How does an antibody grip a surface where greasy side chains sit among charges and amides? It must cover the nonpolar groups without stranding the polar ones, which give up water when buried. That is the problem posed by a patch of helix, strand and loop on a DUF2442 domain-containing protein from Ruminococcus.

Target sequence: MKTVISVQPLSNYRLLLEFDNGEKRIGDISPLLAKPVFTFLKDTVFFNAVYIECGAVTWKDQNGNEVDICPDKLYMDSVPA

Starting antibody Fv: VH: EVQLVQSGAEVKKPGSSVKVSCKASGYTVRNADMHWVRQAPGQSLEWIGYIFAGLGLLDYNQKFKNRATLTVDNPTNTAYMELSSLRSEDTAFYYCVNAEPGRDYWGQGTLVTVSS VL: DIQLTQSPSTLSASVGDRVTITCRASESLKYSRINYLTWFQQKPGKAPKLLMYAASILASGVPSRFSGSGSGTEFTLTISSLQPDDFATYYCQQGYDYPLSFGQGTKVEVK

Structure prediction before any mutation:
């Protein structure tokens, strides 16, 4: 199981990620914007407020609920930086 | 305050098209999801689709088989739903919806009646 | 596509009764720790009114006699003490995946 140890928001709904295995990767979040659960991220104020909780990339939505991405899925869907 | 004001009731013949407008105030319509929902008399609600014009995002319920077209006119802050090849089964109240978590704003509804 | 089934379809009740409405989803509506299930109230001739989102969070201005519970595929809307204003039709709606979909409705009417 991979965990994320750092995250930095980039332009165009991308993230710079560092995983616990030392890899740095680019995650493109824009495909998730077409899914209802991630629709709040279309607002870049929310997108840019990304953080890490328990090894997962996490955001708070408009109601304060934590929405995250499975770290293993994010690793599989990201590309080497 | 957000308000959604829709165009008036329409009577249409089978095979024709209808275009319902939804003028928004209190926010910029291209910067949020605009959903369209219909309700046939005495029936449940049915999702037609959504548009987020600022990001070029659209999705449609497959049931409408490309008969529905959602657009936004930025200068007038107005969303449109066009439904073509109308059938009697398309008789319904049509609603535009700004569905934010914790709050929703519905237009007043537009009755579209399809009859010969 | 995710189907929602409500029960009962019609419910007769008196003012002061505890009312329970169930919504069952064909697939789980849970992502992370959030259940993407919304409840609406609709009165004749009016657009639906948002009651509750994320299965259990009250919308602004909704009285505390309304509560929601459930997770995954089974959800419940409860009115602890029915008031005259609560006679209406109630719909659940899933916001988990497109196409969005609604339950068939539960009409709460005067006994």
């Amino acid at each position: 199981m991979k965990t994320v140890i750092s995250v930095q928001p980039l332009s165009n709904y991308r993230l710079l990620l560092e995983f616990d295995n030392g890899e740095k990767r680019i995650g493109d979040i824009s495909p998730l914007l077409a899914k209802p659960v991630f629709t709040f991220l279309k607002d870049t104020v929310f997108f840019n407020a990304v953080y890490i909780e328990c090894g997962a990339v996490t955001w708070k939505d408009q109601n304060g609920n934590e929405v995250d991405i499975c770290p293993d899925k994010l690793y599989m869907d990201s590309v080497p930086a | 305050e957000v308000q959604l004001v829709q165009s008036g009731a329409e009577v249409k013949k089978p095979g024709s098209s209808v275009k319902v407008s939804c003028k928004a105030s209190g926010y910029t319509v291209r910067n949020a999801d605009m959903h369209w929902v219909r309700q046939a008399p005495g029936q449940s609600l049915e999702w037609i689709g959504y548009i987020f014009a600022g990001l070029g995002l659209l999705d449609y319920n497959q049931k409408f088989k490309n008969r529905a077209t959602l657009t936004v006119d930025n200068p007038t802050n107005t969303a449109y739903m066009e439904l073509s090849s109308l059938r009697s089964e398309d008789t319904a109240f049509y609603y535009c919806v700004n569905a934010e978590p914790g709050r929703d704003y519905w237009g007043q509804g537009t009755l579209v009646t399809v009859s010969s | 596509d995710i189907q929602l089934t409500q029960s009962p379809s019609t419910l007769s009740a008196s003012v002061g009764d505890r009312v329970t409405i169930t919504c069952r989803a064909s697939e789980s509506l849970k992502y992370s720790r959030i259940n993407y299930l919304t409840w609406f109230q609709q009165k004749p001739g009016k657009a639906p009114k948002l009651l509750m989102y994320a299965a259990s969070i009250l919308a602004s201005g909704v009285p505390s006699r309304f509560s929601g519970s459930g997770s995954g595929t089974e959800f419940t809307l409860t009115i602890s003490s029915l008031q005259p204003d609560d006679f209406a039709t109630y719909y659940c709606q899933q916001g988990y995946d497109y196409p969005l979909s609604f339950g068939q409705g539960t009409k709460v009417e005067v006994k």

All structures and binding verdicts here are computed, and none has been checked by experiment. Residues are numbered sequentially along each chain, not by an antibody convention. Each variant is built on the current lead, initially the starting design, and compared with it.

## Two amides

Light Y53, in the framework, packs against and hydrogen-bonds to target N63, while light A54 grazes target N65. What does light Y53->N/A54->Q do? Predicted binding is sharply reduced, and no reliable pose emerges. Amides can pair with asparagine, but the shorter residue at 53 may not reach, or the longer one at 54 may crowd.

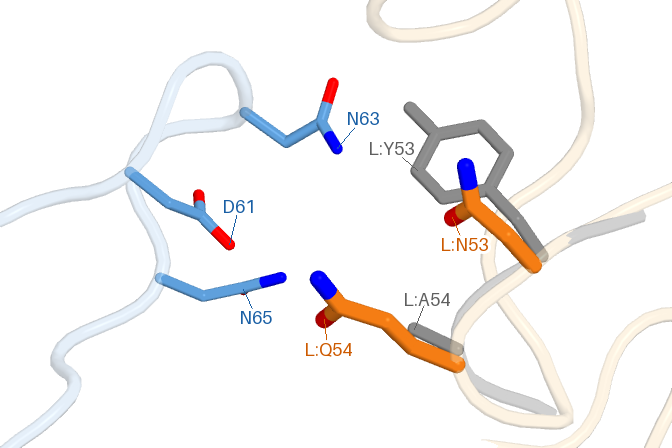
Light Y53->N/A54->Q overlaid on the lead's pose near target D61, N63 and N65, with old side chains gray, new ones orange and target residues blue. In every panel, a dashed line is a polar contact in that particular model; the description keeps to bonds found in a majority of the models.

## A longer acid, a wider ring

Heavy D33 hydrogen-bonds to target T39 and forms a salt bridge with target K42; light Y96 brushes target P36 and V37. How does heavy D33->E/light Y96->W fare? It is predicted to be damaging. The tryptophan lies against target K35, V37 and F38, but the pose shifts: the glutamate makes neither of the aspartate's bonds, and heavy F52 and L55 leave target K42. The new packing apparently cannot repay those losses.

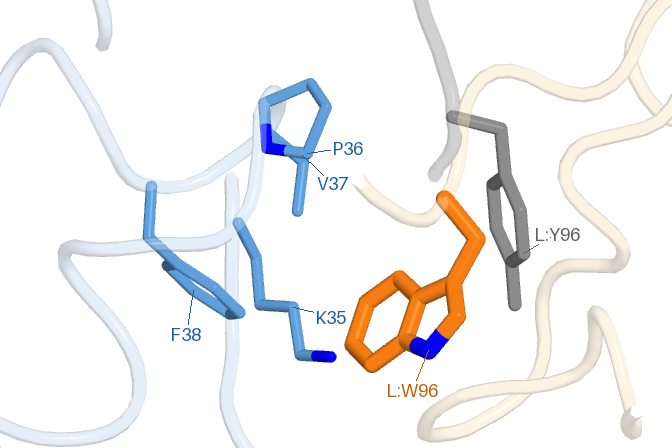
Light Y96->W with target K35, P36, V37 and F38.

## Histidines in CDR-L1

Light S32 rests on target V67 and hydrogen-bonds to both backbone and side chain of target D68; light I34 leans on target N65. Can light S32->H/I34->H serve here? By the model, it is far less likely to bind, and its placement is uncertain. Histidine can hydrogen-bond, but its ring may not fit where a small hydroxyl does.

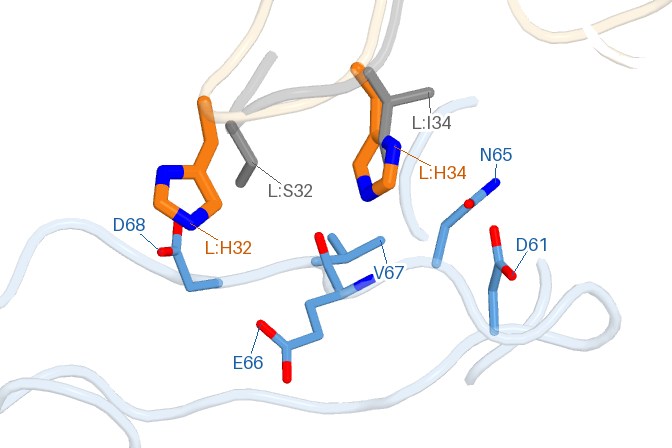
Light S32->H/I34->H overlaid on the lead's pose beside target N65, V67 and D68.

## Tyrosine and aspartate

Light Y31 spans target V37, F38, V67 and D68, bonding to the backbone of D68, whereas light D97 only skims target P36. What follows from light Y31->N/D97->L? Predicted binding falls steeply, with no dependable pose. The likelier cause is asparagine's inability to cover that nonpolar patch, though the mutations are not separated.

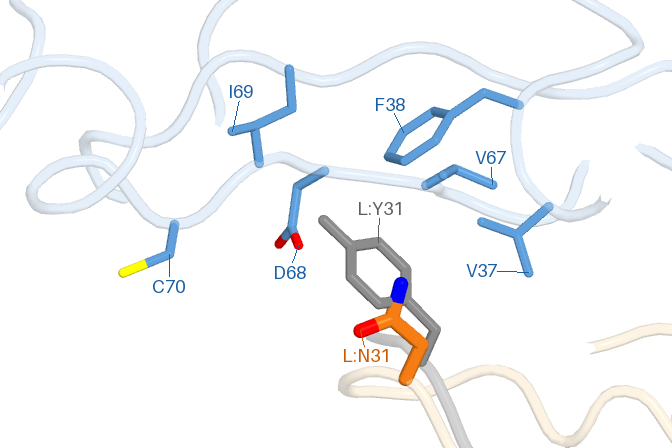
Light Y31->N overlaid on the lead's pose among target V37, F38, V67 and D68.

## Arginine and proline

Heavy L57 lies against target L33 and K42, and light S32 bonds to target D68. Where does heavy L57->R/light S32->P lead? It is predicted to be severely damaging, and the model settles on no convincing complex. Arginine probably puts positive charge beside the lysine, while proline has neither a hydroxyl nor a backbone NH to donate.

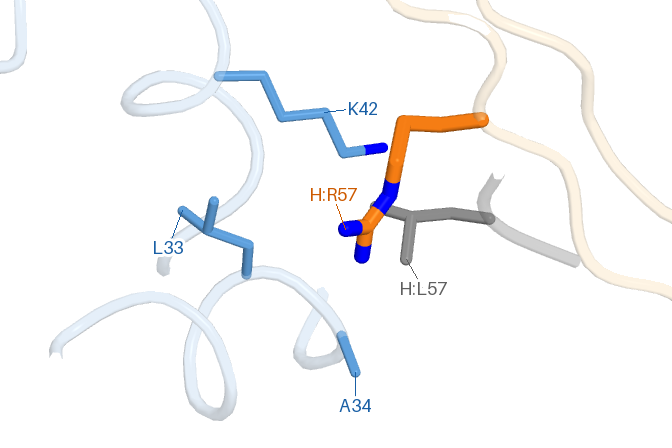
Heavy L57->R near target L33, A34 and K42.

## Removing hydroxyls

Light Y98 covers target K35 and P36, and light S32 still holds target D68. What about light S32->I/Y98->F? Predicted binding is greatly reduced, without a trustworthy pose. Phenylalanine keeps the ring, so suspicion falls mainly on isoleucine, whose side chain cannot hydrogen-bond to the aspartate.

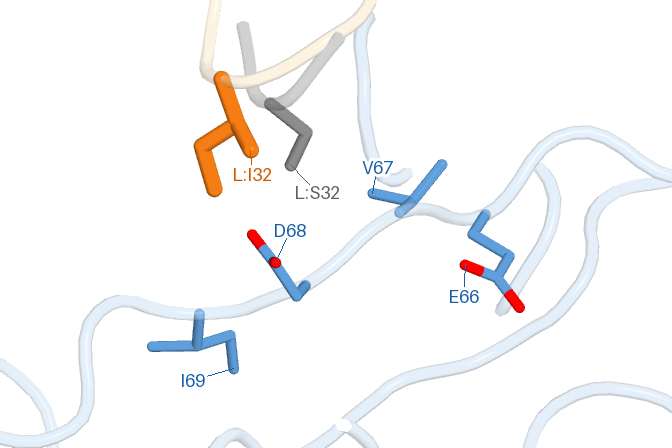
Light S32->I overlaid on the lead's pose near target V67 and D68.

## Glycine in, glycine out

Light I57 just reaches target N65, and light G95 lightly touches target P36 and V37. What comes of light I57->G/G95->E? It is predicted to be advantageous and becomes the current lead. The glycine makes no lasting contact, and the glutamate only grazes the same target pair, so contacts do not explain the gain.

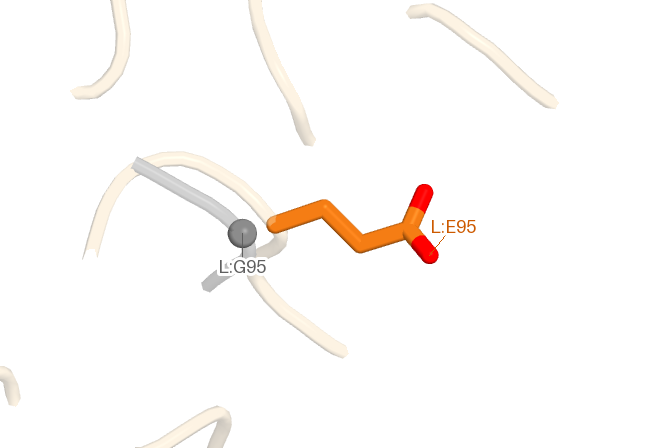
Light G95->E, with no target residue near enough to draw.

## Hydroxyl and proline in CDR-H2

Heavy F52 lies along target K42, and heavy G54 has no stable contact. How does heavy F52->Y/G54->P compare? The model finds it less likely to bind. Tyrosine keeps the lysine contact and proline adds none. Proline might strain a loop that relies on glycine's flexibility, but that is conjecture.

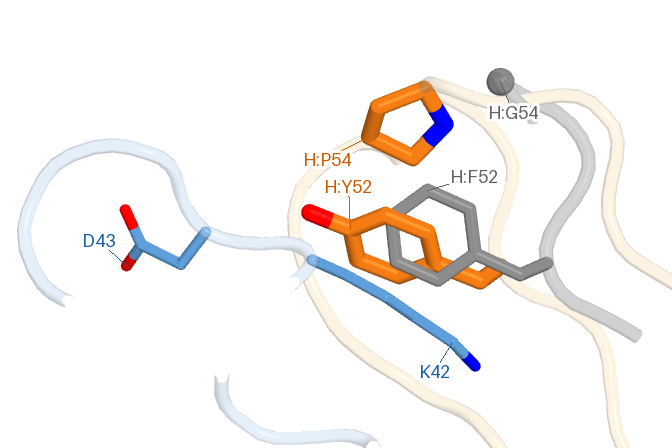
Heavy F52->Y/G54->P near target K42 and D43.

## Smaller side chains

Heavy Y50 brushes target L33, A34 and K42, while heavy L55 now meets target Y13 and K42. What happens with heavy Y50->T/L55->V? Predicted binding drops heavily, and no pose is credible. Both replacements are shorter and branch near the backbone, which may leave the lysine's hydrocarbon stem poorly covered.

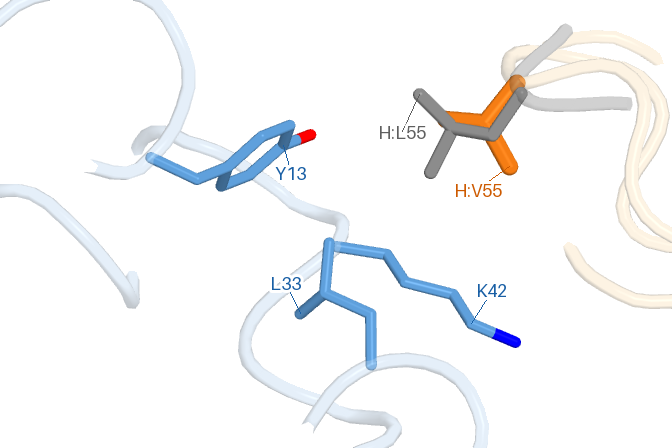
Heavy L55->V overlaid on the lead's pose with target Y13, L33 and K42.

## Leucine and methionine

Light Y53 now simply packs against target N63, and light L100 against target P36. Is light Y53->L/L100->M a fair exchange? It is predicted to be highly damaging. Leucine still meets target N63, but methionine scarcely reaches P36, and heavy L55 loses target Y13. Looser packing may contribute, although these changes seem small for such a decline.

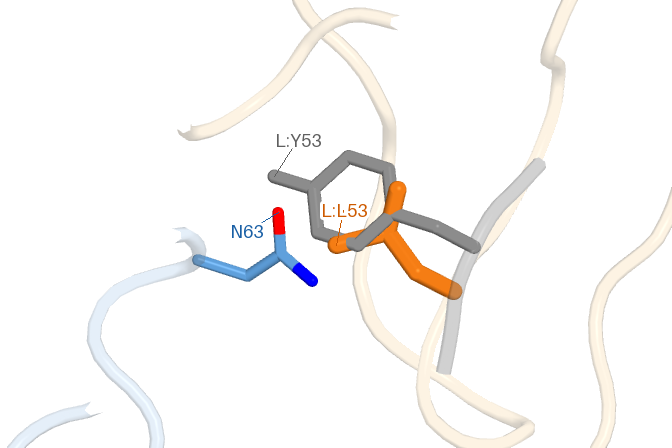
Light Y53->L beside target N63.

## Aspartate and tryptophan

Heavy L57 covers target L33 and K42; light Y31 covers target V37, F38 and V67. What is the effect of heavy L57->D/light Y31->W? Predicted binding is much reduced. The aspartate forms a salt bridge with target K42 but abandons L33. Tryptophan keeps the backbone bond to target D68 but loses V67, and light S32 loses its own bond to that backbone. An exposed ion pair seems poor compensation.

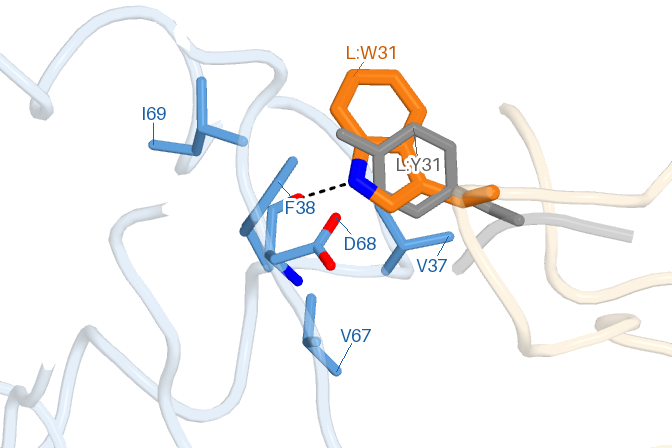
Light Y31->W among target V37, F38, V67 and D68.

## Tyrosine with glutamine

Heavy F52 rests on target K42, and light A59 has no consistent contact. How does heavy F52->Y/light A59->Q turn out? Predicted binding is improved, making this the current lead. Tyrosine packs as before and glutamine gains no partner, leaving the cause unclear. The result does suggest that proline was the liability in heavy F52->Y/G54->P.

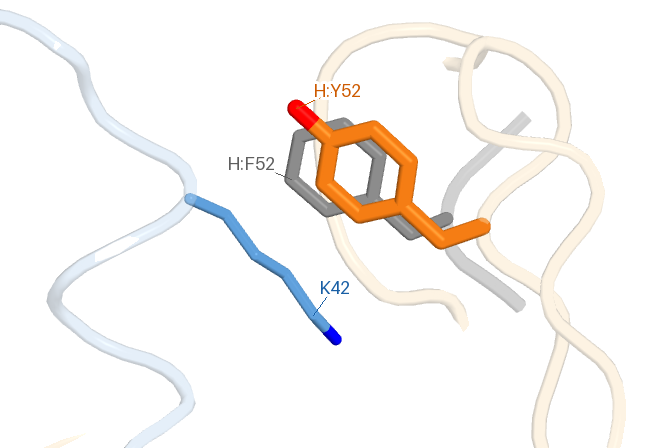
Heavy F52->Y alongside target K42.

## The acids of CDR-H3

Neither heavy E100 nor heavy D104 touches the target steadily. What might heavy E100->Y/D104->Q change? By the model, it is more likely to bind, and it takes over as the current lead. The tyrosine hydrogen-bonds to target D43, and heavy P101 adds packing against target F40; the glutamine finds no partner. Shedding negative charge near an acidic surface may also help, so the credit cannot be divided.

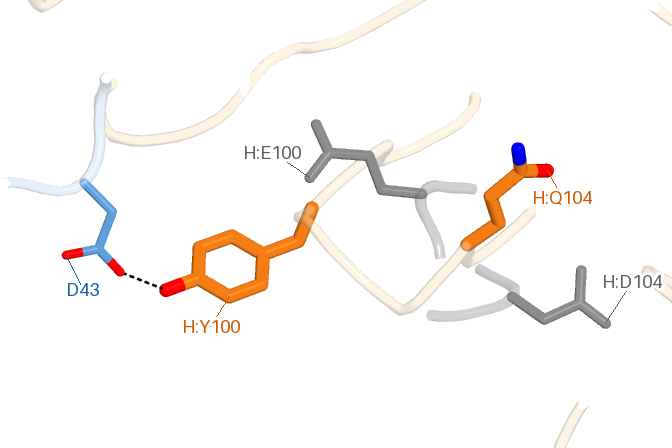
Heavy E100->Y/D104->Q near target D43, with the earlier binder laid onto the new pose.

## Leucine and lysine

Light S32 bonds to target D68, and light D97 grazes target P36. What does light S32->L/D97->K bring? A large loss of binding is predicted. Leucine packs against target V67 and D68 without the hydrogen bonds, while lysine remains peripheral. Light Y31 also loses target V67, and light Y98 loses target K35. Covering a carboxylate with hydrocarbon is probably costly.

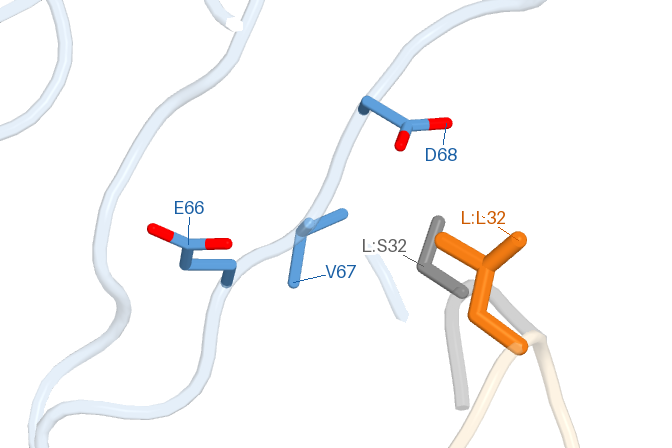
Light S32->L beside target E66, V67 and D68.

## Serine and valine

Heavy P101 sits against target F40 and Q62, and light I34 against target N65. Does heavy P101->S/light I34->V matter? It is predicted to be tolerated, with binding essentially unchanged, and the current lead stays. Valine retains target N65, but serine makes no steady contact, and heavy Y100 releases target D43. These CDR-H3 contacts therefore appear dispensable in this variant.

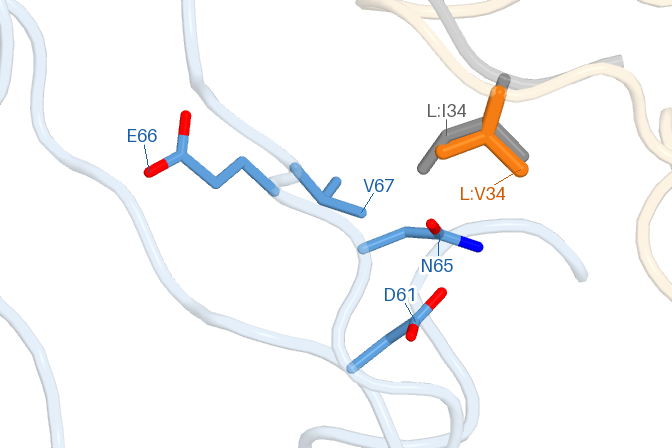
Light I34->V near target D61, N65, E66 and V67.

## A histidine on each chain

Heavy D33 engages target T39 and K42, and light Y53 meets target N63. What of heavy D33->H/light Y53->H? The model rates it much less likely to bind and cannot place it with confidence. Removing the lysine's negative partner is a plausible cause, though the light mutation may share responsibility.

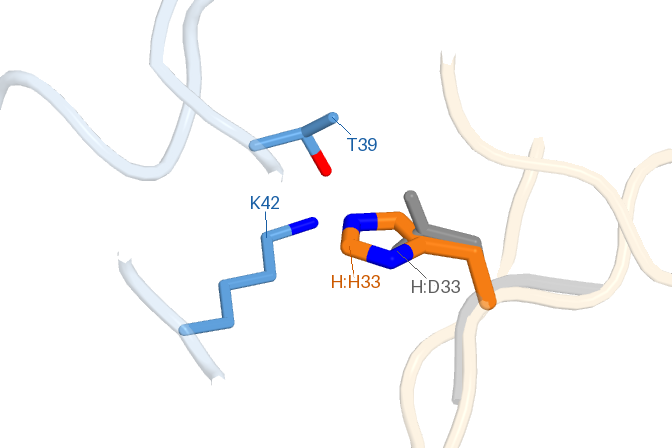
Heavy D33->H overlaid on the lead's pose with target T39 and K42.

## Rings facing asparagines

Light I34 and Y53 pack against target N65 and N63, respectively. How will light I34->H/Y53->F do? Predicted binding is strongly reduced. Both contacts survive, and histidine adds packing and a backbone hydrogen bond at target E66. Yet the heavy chain loses contacts with target L33, F40 and D43, suggesting that the local gain disturbs the wider fit.

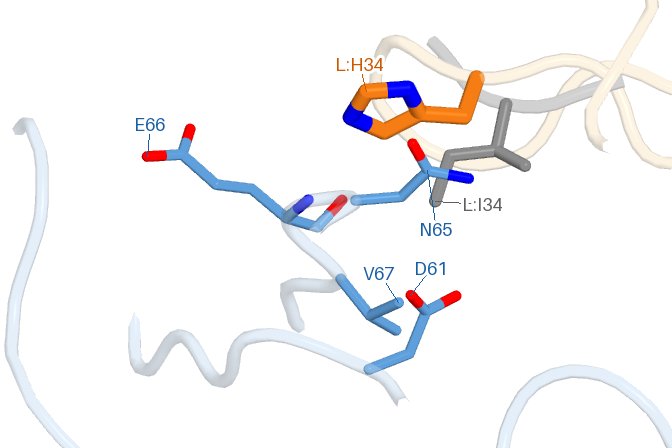
Light I34->H near target N65, E66 and V67.

## Flexible side chains

Heavy Y52 lies on target K42, and light I34 on target N65. What results from heavy Y52->Q/light I34->M? It is predicted to be very damaging. Methionine keeps target N65, but glutamine hardly meets K42. Heavy D33 loses its bond to target T39, and CDR-H3 lets go of target F40 and D43. A flat ring at heavy 52 may steady this whole region.

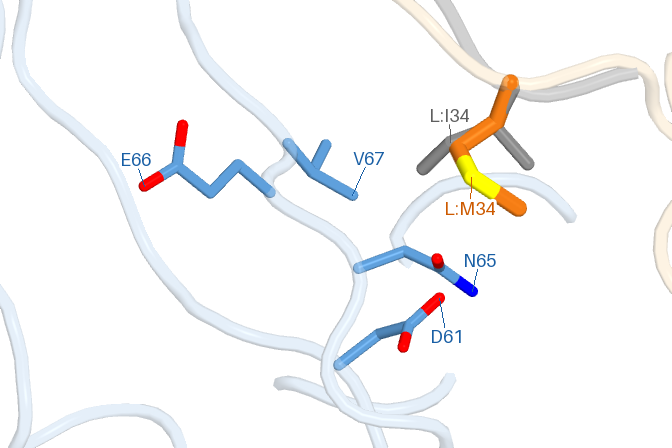
Light I34->M near target D61, N65, E66 and V67.

## What this target asks for

The best design carries heavy F52->Y/E100->Y/D104->Q and light I57->G/A59->Q/G95->E. Its predicted binding is greatly improved over the start, and its interface is modelled with confidence.

Final design: VH: EVQLVQSGAEVKKPGSSVKVSCKASGYTVRNADMHWVRQAPGQSLEWIGYIYAGLGLLDYNQKFKNRATLTVDNPTNTAYMELSSLRSEDTAFYYCVNAYPGRQYWGQGTLVTVSS VL: DIQLTQSPSTLSASVGDRVTITCRASESLKYSRINYLTWFQQKPGKAPKLLMYAASGLQSGVPSRFSGSGSGTEFTLTISSLQPDDFATYYCQQEYDYPLSFGQGTKVEVK

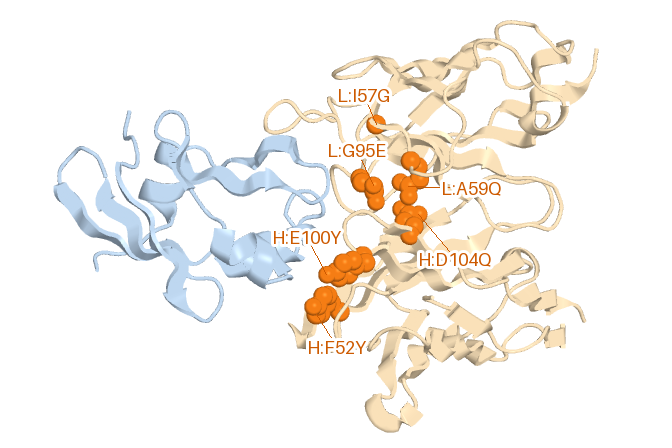
The final complex, with the target pale blue, the binder pale orange and side chains that differ from the start as orange spheres.

Because mutations come in pairs, preferences at single positions remain inferences. Around target K42, the predictions favor aspartate at heavy 33 to meet the charge and target T39, an aromatic ring at heavy 52, and leucines at heavy 55 and 57, the latter also covering target L33.

On the light chain, they favor Y31 over target V37, F38 and V67, and a small hydroxyl, S32, at target D68. Light Y36, Y98 and L100 complete the packing along target K35 to V37. Light Y53 is best kept against target N63, and light 34 suits a branched hydrocarbon, isoleucine or valine, at target N65.

The predicted gains come from conservative or peripheral changes, including neutral replacements for the CDR-H3 acids. The predictions argue against replacing light S32 with a bulky or nonpolar residue, putting charge at heavy 57, shrinking the side chains around target K42, or trading established packing for a new polar bond.